Side-chain substitutions in a minibinder against a BadM/Rrf2 regulator

An arginine projects from a helix of the target, amid acidic residues, tyrosines and lysines. It marks the binding site on this BadM/Rrf2 family transcriptional regulator from Verrucomicrobiota, paired here with a 92-residue helical minibinder. All structures and binding effects below are model predictions, and experiments might show something different.

Target: MQLTTHSDYALRLLIYLTSHSTRKVSTREVADAYGISLNHLTKVAKSLTKAGWLLAARGGGGGLTLAPHTREARVGEIVRYTEYTCDVAECFDAKANTCPITSVCRLKPLLYRAQKAFFDVLDTATIEDIARNPGELNAIFESPRPKQKVRAK

Starting design: GEEDEEMSEKELEKYIKKFRDLMKERINYAPKDEEKVWMYDKALTKFMILARQSKKMKRILKKLIKIAEKVKEDDEAIEKFLEEFLKIVEEQ

Predicted structure:
């Protein structure tokens, strides 16, 4: 099982903003810090703002901060939202299901138990909890990315 | 004013946190059907988002908290309450 890039970037964005909670942060700064797509991160930021986890400056992409409740949000809450259709099998969606044995299937309940266990673990931690190594995080973020060398002059 | 708006936001977050805790307790207590547990957990996540976005959902939040506090520790009563909650969220 692999989280989508959207969910991964959402969690990375929230970690970064938690580490820099005393100021507004642009999506470009975060994209540069992680070396990830600005376009994708902008879509992620828009989605998290729509859900009420981020506050955006007037005029859009001018700067992001966490909403007051976001540090205490459970990781599982974020992932449930960002993995909009968090179905591990087709038969979890009755409208889209084409499997003919669904009514008597013994695999389906097992898959639901596995999915619940995954989210139960994620629900044990808050966004604050996964960002609690600020010294190590900030040392990495404060180091310039080596994409552009000074000697290119 | 500004104090009213600020208190409303802080009050809303207290209600949402209280509701989440009450609902997780009810969800973990009553259902033995793992598919229903998942459906209730997803509905809870969606509802908490909607409650921040809509006056209608904020009013429903307040009503649901009162009902959740009064629901007896009885499997049928809790499951009936959770099914009604699911219907409310699915209508959105």
């Amino acid at each position: 099982m692999q989280l989508t890039t959207h969910s991964d970037y959402a969690l990375r964005l929230l970690i970064y903003l938690t580490s820099h909670s005393t100021r507004k942060v642009s999506t470009r700064e975060v994209a540069d810090a992680y070396g990830i797509s600005l376009n994708h991160l902008t879509k992620v930021a828009k989605s998290l703002t729509k859900a009420g986890w981020l506050l955006a400056a007037r005029g859009g992409g001018g700067g992001l901060t966490l909403a007051p409740h976001t540090r205490e949000a459970r990781v599982g809450e974020i992932v449930r939202y960002t993995e909009y259709t968090c179905d591990v099998a087709e038969c979890f969606d009755a409208k889209a299901n084409t499997c003919p044995i669904t009514s008597v299937c013994r695999l389906k309940p097992l898959l639901y138990r596995a999915q619940k266990a995954f989210f139960d673990v994620l629900d044990t931690a808050t966004i604050e909890d996964i960002a609690r190594n600020p010294g190590e995080l900030n040392a990495i973020f404060e180091s310039p990315r080596p994409k552009q060398k000074v000697r290119a002059k | 004013g500004e104090e009213d708006e600020e208190m409303s936001e802080k009050e809303l977050e207290k209600y949402i946190k209280k509701f989440r805790d009450l609902m997780k307790e009810r969800i973990n207590y009553a259902p033995k059907d793992e598919e229903k547990v998942w459906m209730y957990d997803k509905a809870l996540t969606k509802f908490m988002i909607l409650a921040r976005q809509s006056k209608k959902m904020k009013r429903i939040l307040k009503k649901l908290i009162k009902i959740a506090e009064k629901v007896k520790e009885d499997d049928e009563a809790i499951e009936k309450f959770l099914e009604e909650f699911l219907k409310i969220v699915e209508e959105q």

That arginine is Arg80. At the start, binder helix 2 meets it with Trp38, Asp41 and Thr45, while helix 1 forms salt bridges to target Glu72, Glu77 and Asp123. Every substitution is in the binder, and each variant is built on and compared with the running best, initially the starting design.

1. Q: What do Glu13→Gly in helix 1 and Met48→Lys and Arg52→Ala in helix 2 do together? A: They give a poorer predicted binder, so the starting design stays. Glu13 and Arg52 originally hydrogen-bond to target His69, and Met48 rests against target Glu77. The variant cannot be placed reliably, leaving its contacts unknown. Glycine and alanine cannot make side-chain hydrogen bonds, so a lost hold on His69 is plausible, though no single substitution can be blamed.

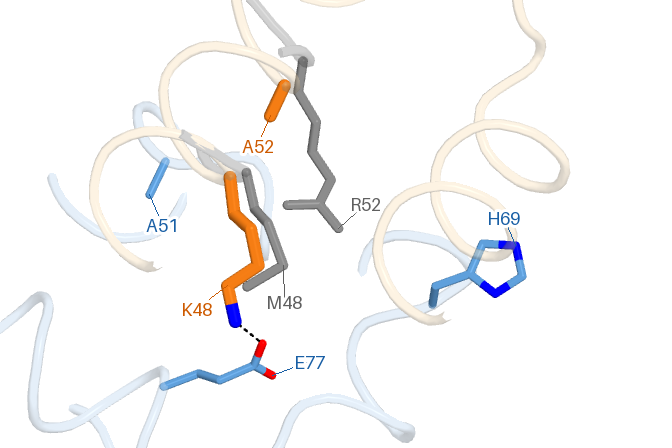
Arg52→Ala and Met48→Lys near target Ala51, His69 and Glu77, with old side chains gray, new ones orange and target residues blue. Dashes in these pictures mark polar contacts in a single prediction; the description keeps to bonds found in a majority of the models.

2. Q: How does a variant with Glu34→Lys, Trp38→Leu and Arg52→Lys, all in helix 2, fare? A: It is a far poorer predicted binder and is dropped. In the running best, Glu34 touches target Arg113, Arg52 engages target His69, and Trp38 spreads across target Arg80, Cys86, Tyr112, Gln115 and Phe119. No dependable binding arrangement emerges afterwards. A lysine beside Arg113 may be repelled, but this variant cannot separate the three effects.

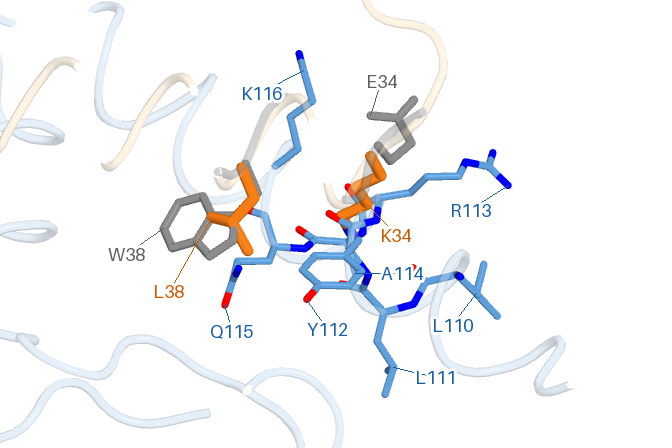
Trp38→Leu and Glu34→Lys, overlaid on the earlier design's pose, near target Tyr112, Arg113, Gln115 and Lys116.

3. Q: What follows from Thr45→Val alone, in helix 2? A: It is expected to enhance affinity and enters the running best. Threonine lies against target Arg80; valine keeps that contact and also meets target Glu77. The two side chains have similar shapes, but valine carries a methyl in place of the hydroxyl, which probably suits the carbon stretches of those charged target residues.

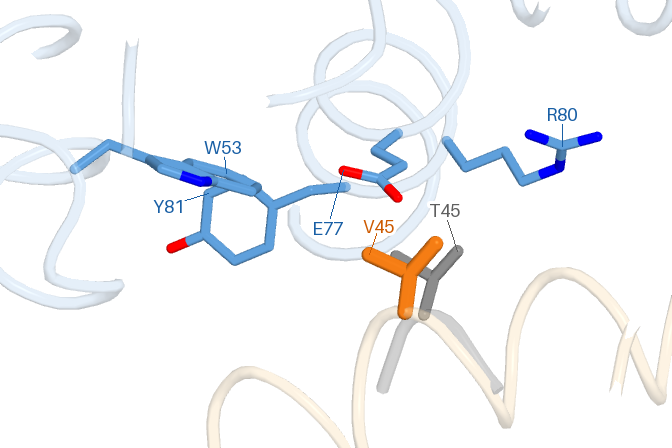
Thr45→Val among target Trp53, Glu77, Arg80 and Tyr81.

4. Q: What happens with Glu35→Lys and Asp41→Glu in helix 2? A: The result is a better predicted binder, and both are carried forward. Position 35 gives up a salt bridge to target Lys108 but stays against target Tyr112. Glu41, one carbon longer than aspartate, keeps the bridge to target Arg80 and adds one to target Lys116, although it nears the target's negative Asp120. Binder Lys24 now pairs with Asp120 while approaching the like-charged Lys116, and binder Asn28 hydrogen-bonds to Lys116. This wider polar network may explain the gain, but either substitution could contribute.

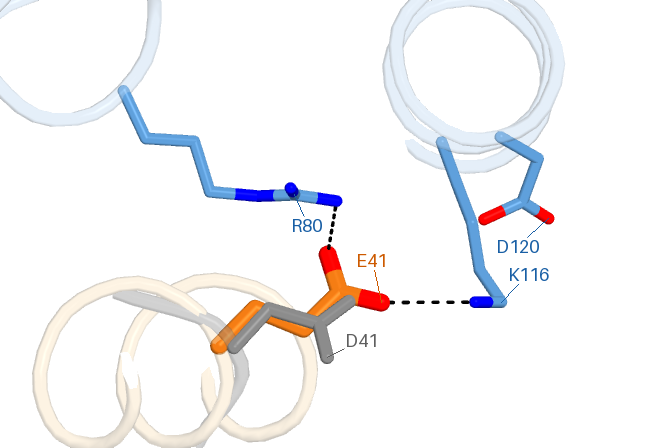
Asp41→Glu with target Arg80, Lys116 and Asp120.

5. Q: What is the effect of Tyr15→Lys in helix 1 with Trp38→Leu in helix 2? A: The pair is expected to enhance affinity, making this the running best. Position 15 has no lasting target contact either way. Tryptophan at 38 touches target Arg80, Gln115 and Phe119, whereas leucine meets Tyr112, Gln115 and Lys116. Binder Lys24 loses its bridge to target Asp120. The compact leucine may fit this surface better, though its effect is not isolated. It now seems unlikely to explain variant 2 by itself.

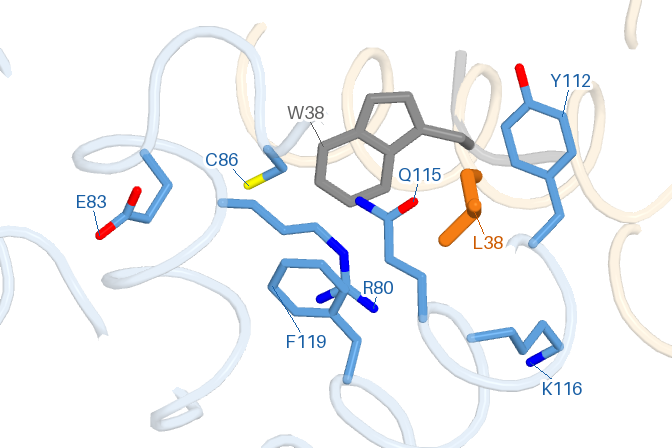
Trp38→Leu surrounded by target Arg80, Tyr112, Gln115, Lys116 and Phe119.

6. Q: How do Lys35→Glu in helix 2 and Lys58→Arg in helix 3 affect the design? A: They are expected to reduce affinity, and neither is kept. Glu35 stays against target Tyr112 and even adds a hydrogen bond to it, while position 58 remains off the interface. The contacts do not explain the decline.

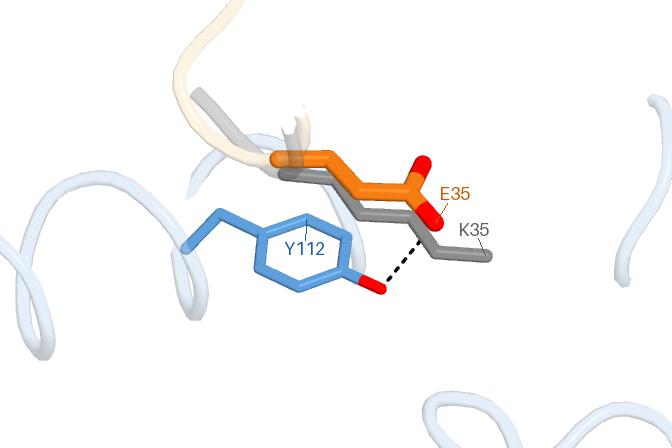
Lys35→Glu beside target Tyr112.

7. Q: What comes of Lys62→Leu and Lys63→Arg in helix 3? A: Predicted affinity is about unchanged, and the running best stands. Neither position engages the target before or after, which probably explains why removing one charge and reshaping another matters so little.

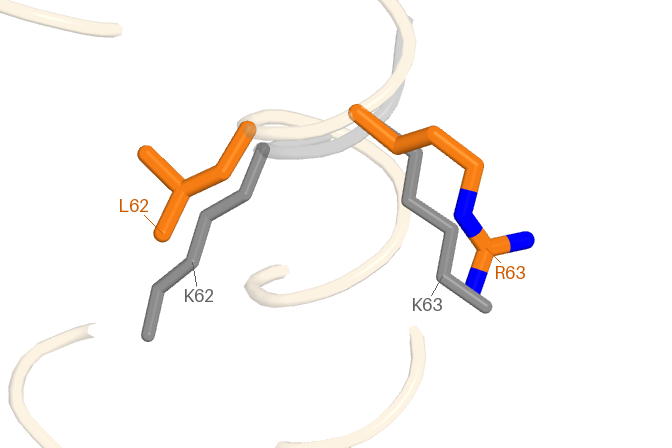
Lys62→Leu and Lys63→Arg, with no target residue close enough to draw.

8. Q: What about Glu9→Pro and Lys10→Glu in helix 1, plus Lys80→Glu in helix 4? A: This variant is a better predicted binder, and all three are retained. Glu9 only grazes target Pro68, and none of the new residues makes a steady target contact. Binder Lys24 regains its bridge to target Asp120. The benefit may be indirect, through overall charge or helix shape, and cannot be assigned to one substitution.

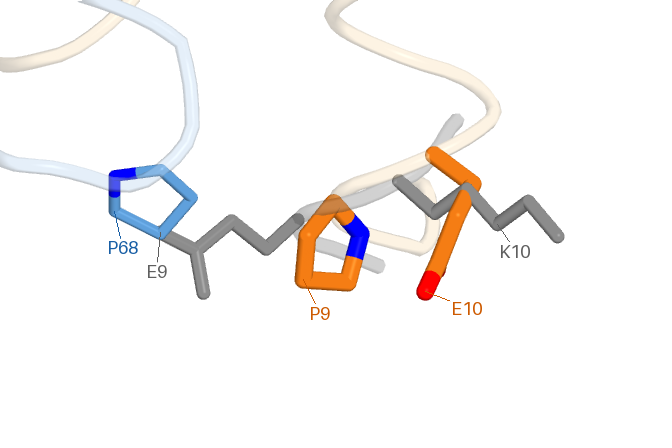
Glu9→Pro and Lys10→Glu near target Pro68.

9. Q: What do Leu38→Ile and Met48→Asn do in helix 2? A: They are expected to reduce affinity sharply and are discarded. Leu38 sits against target Tyr112, Gln115 and Lys116, while Met48 just brushes target Glu77; the variant has no trustworthy position on the target. Isoleucine branches nearer the backbone, and both new residues favor helices less than those they replace, so either could disturb helix 2.

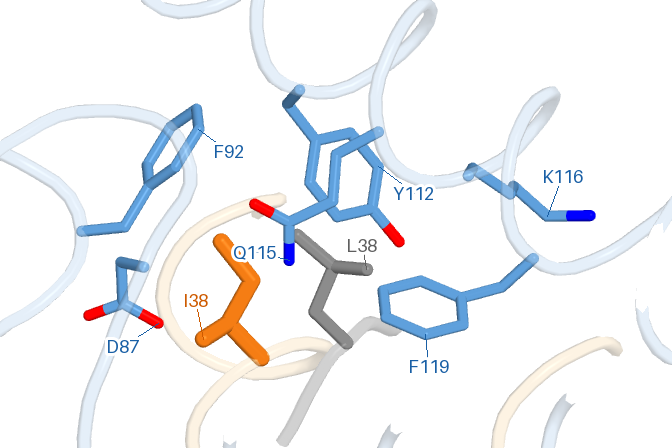
Leu38→Ile near target Tyr112, Gln115, Lys116 and Phe119.

10. Q: How does the design respond to Glu34→Arg and Arg52→His, toward opposite ends of helix 2? A: It becomes a much poorer predicted binder, so the running best remains. Glu34 lies against target Tyr112 and Arg113, and Arg52 against target His69. The new contacts are too uncertain to read. As in variant 2, a positive charge near Arg113 coincides with the loss of Arg52, and either might be responsible.

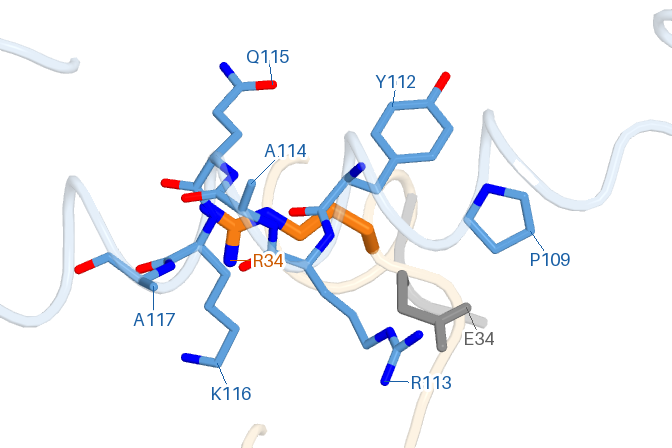
Glu34→Arg, overlaid on the earlier design's pose, near target Pro109, Tyr112, Arg113 and Lys116.

11. Q: What does Glu41→Gln do by itself, midway along helix 2? A: It is expected to reduce affinity, so Glu41 stays. Glutamine still lies against target Arg80 and hydrogen-bonds to it, but the salt bridges to Arg80 and target Lys116 vanish. Binder Lys17 also loses its packing against target Glu72. Because length is preserved, the negative charge appears to be what matters, outweighing any repulsion from target Asp120.

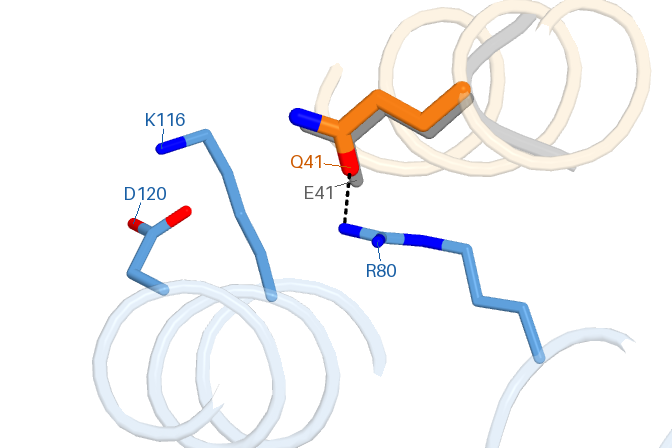
Glu41→Gln with target Arg80, Lys116 and Asp120.

12. Q: What results from Glu13→Gln in helix 1 with Glu41→Asp in helix 2? A: A poorer predicted binder results, and it is set aside. Gln13 keeps the contact with target His69 and adds a hydrogen bond to target Glu72. Asp41 bridges to target Arg80 but no longer to Lys116, and binder Lys24 loses its pairing with target Asp120. Read with variant 4, this suggests that reach matters as well as charge, though Gln13 may contribute.

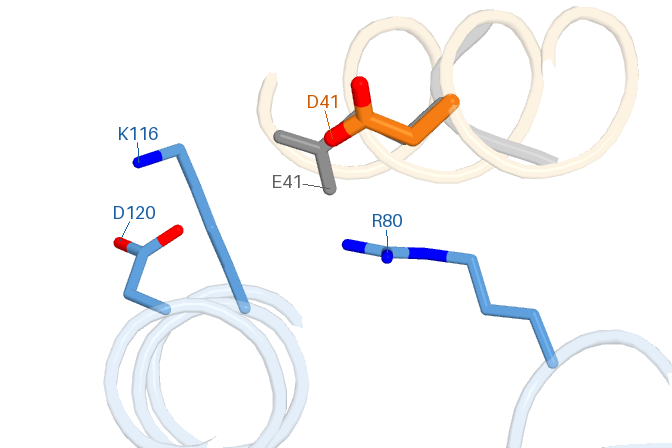
Glu41→Asp with target Arg80, Lys116 and Asp120.

13. Q: How do Leu38→Phe and Met48→His in helix 2 fare? A: They are expected to reduce affinity greatly, and neither is adopted. Phenylalanine trades leucine's contacts with target Tyr112, Gln115 and Lys116 for Cys86 and Phe119. His48 loses methionine's faint contact with target Glu77, and binder Lys17 loses its salt bridge to target Glu72. Changes so far apart suggest a shifted binder, which either ring could cause.

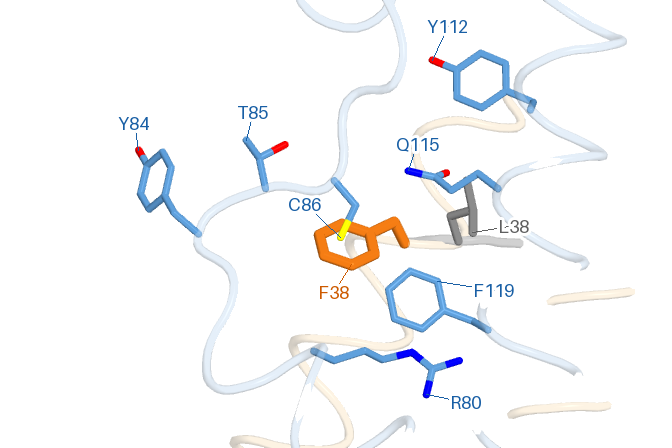
Leu38→Phe among target Arg80, Cys86, Tyr112, Gln115 and Phe119.

14. Q: What is the outcome of Lys35→Glu with Val45→Ala, both in helix 2? A: The variant is a far poorer predicted binder and is not kept. Glu35 again hydrogen-bonds to target Tyr112. Alanine touches target Arg80 but loses Glu77, and binder Glu41 stops packing against Arg80. The decline exceeds that of variant 6, which also carries Glu35, suggesting that valine's bulk supports this central patch.

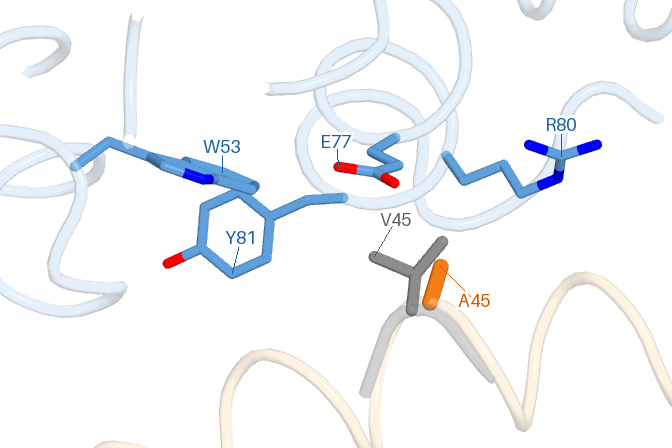
Val45→Ala among target Trp53, Glu77, Arg80 and Tyr81.

15. Q: What does Glu34→Pro do, early in helix 2? A: It gives a comparable predicted binder, and the running best keeps Glu34. Proline retains the contact with target Tyr112 but loses Arg113. Binder Leu38 gains contacts with target Arg80, Cys86 and Phe119, while binder Val37 and Lys24 part from target Lys116 and Asp120, respectively. Gains and losses may cancel, and proline is often tolerated near the start of a helix.

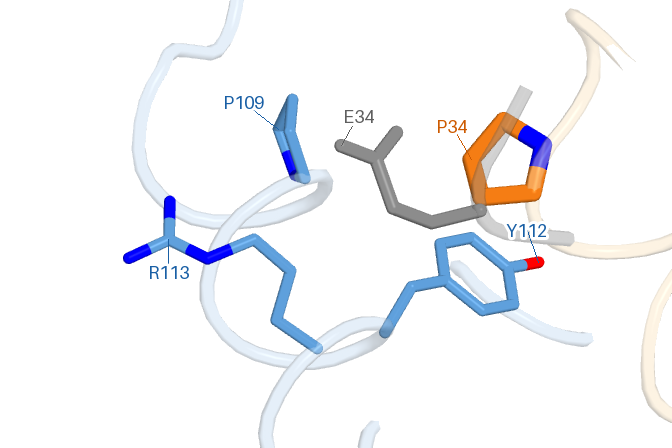
Glu34→Pro near target Pro109, Tyr112 and Arg113.

The overall best is variant 8, a far better predicted binder than the start, with a confidently modelled interface. It carries Glu9→Pro, Lys10→Glu, Tyr15→Lys, Glu35→Lys, Trp38→Leu, Asp41→Glu, Thr45→Val and Lys80→Glu.

Final design: GEEDEEMSPEELEKKIKKFRDLMKERINYAPKDEKKVLMYEKALVKFMILARQSKKMKRILKKLIKIAEKVKEDDEAIEEFLEEFLKIVEEQ

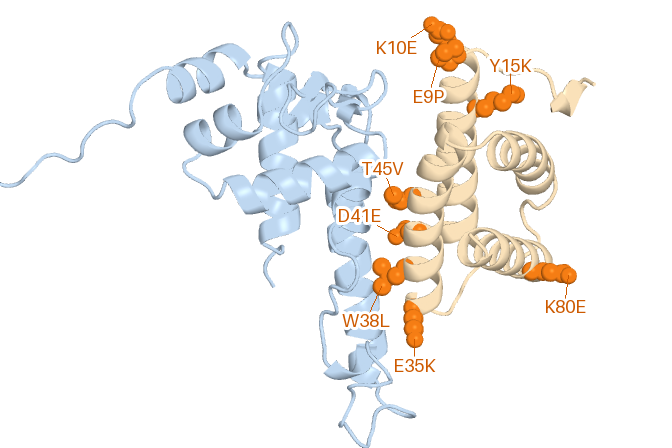
The final complex, with the target pale blue, the binder pale orange and side chains that differ from the start as orange spheres.

The predictions favor an interface carried by binder helix 2. Single substitutions give the clearest guidance: a long acidic side chain at 41 to span target Arg80 and Lys116, and a nonpolar valine at 45 against target Glu77 and Arg80. Combined substitutions point to leucine at 38 and lysine at 35, both beside target Tyr112. Binder Lys17, Arg20 and Lys24 supply positive partners for the target's acidic residues, and binder Ile49 covers target Ala51, Trp53 and Tyr81, though these positions are never varied.

The predictions disfavor a neutral glutamine at 41 and, less certainly, a shorter acid there, alanine at 45, glutamate at 35, isoleucine or phenylalanine at 38, and positive charge at 34. Every variant replacing Met48 or Arg52 is also a poorer predicted binder, always alongside other substitutions, so the cautious choice is to keep both.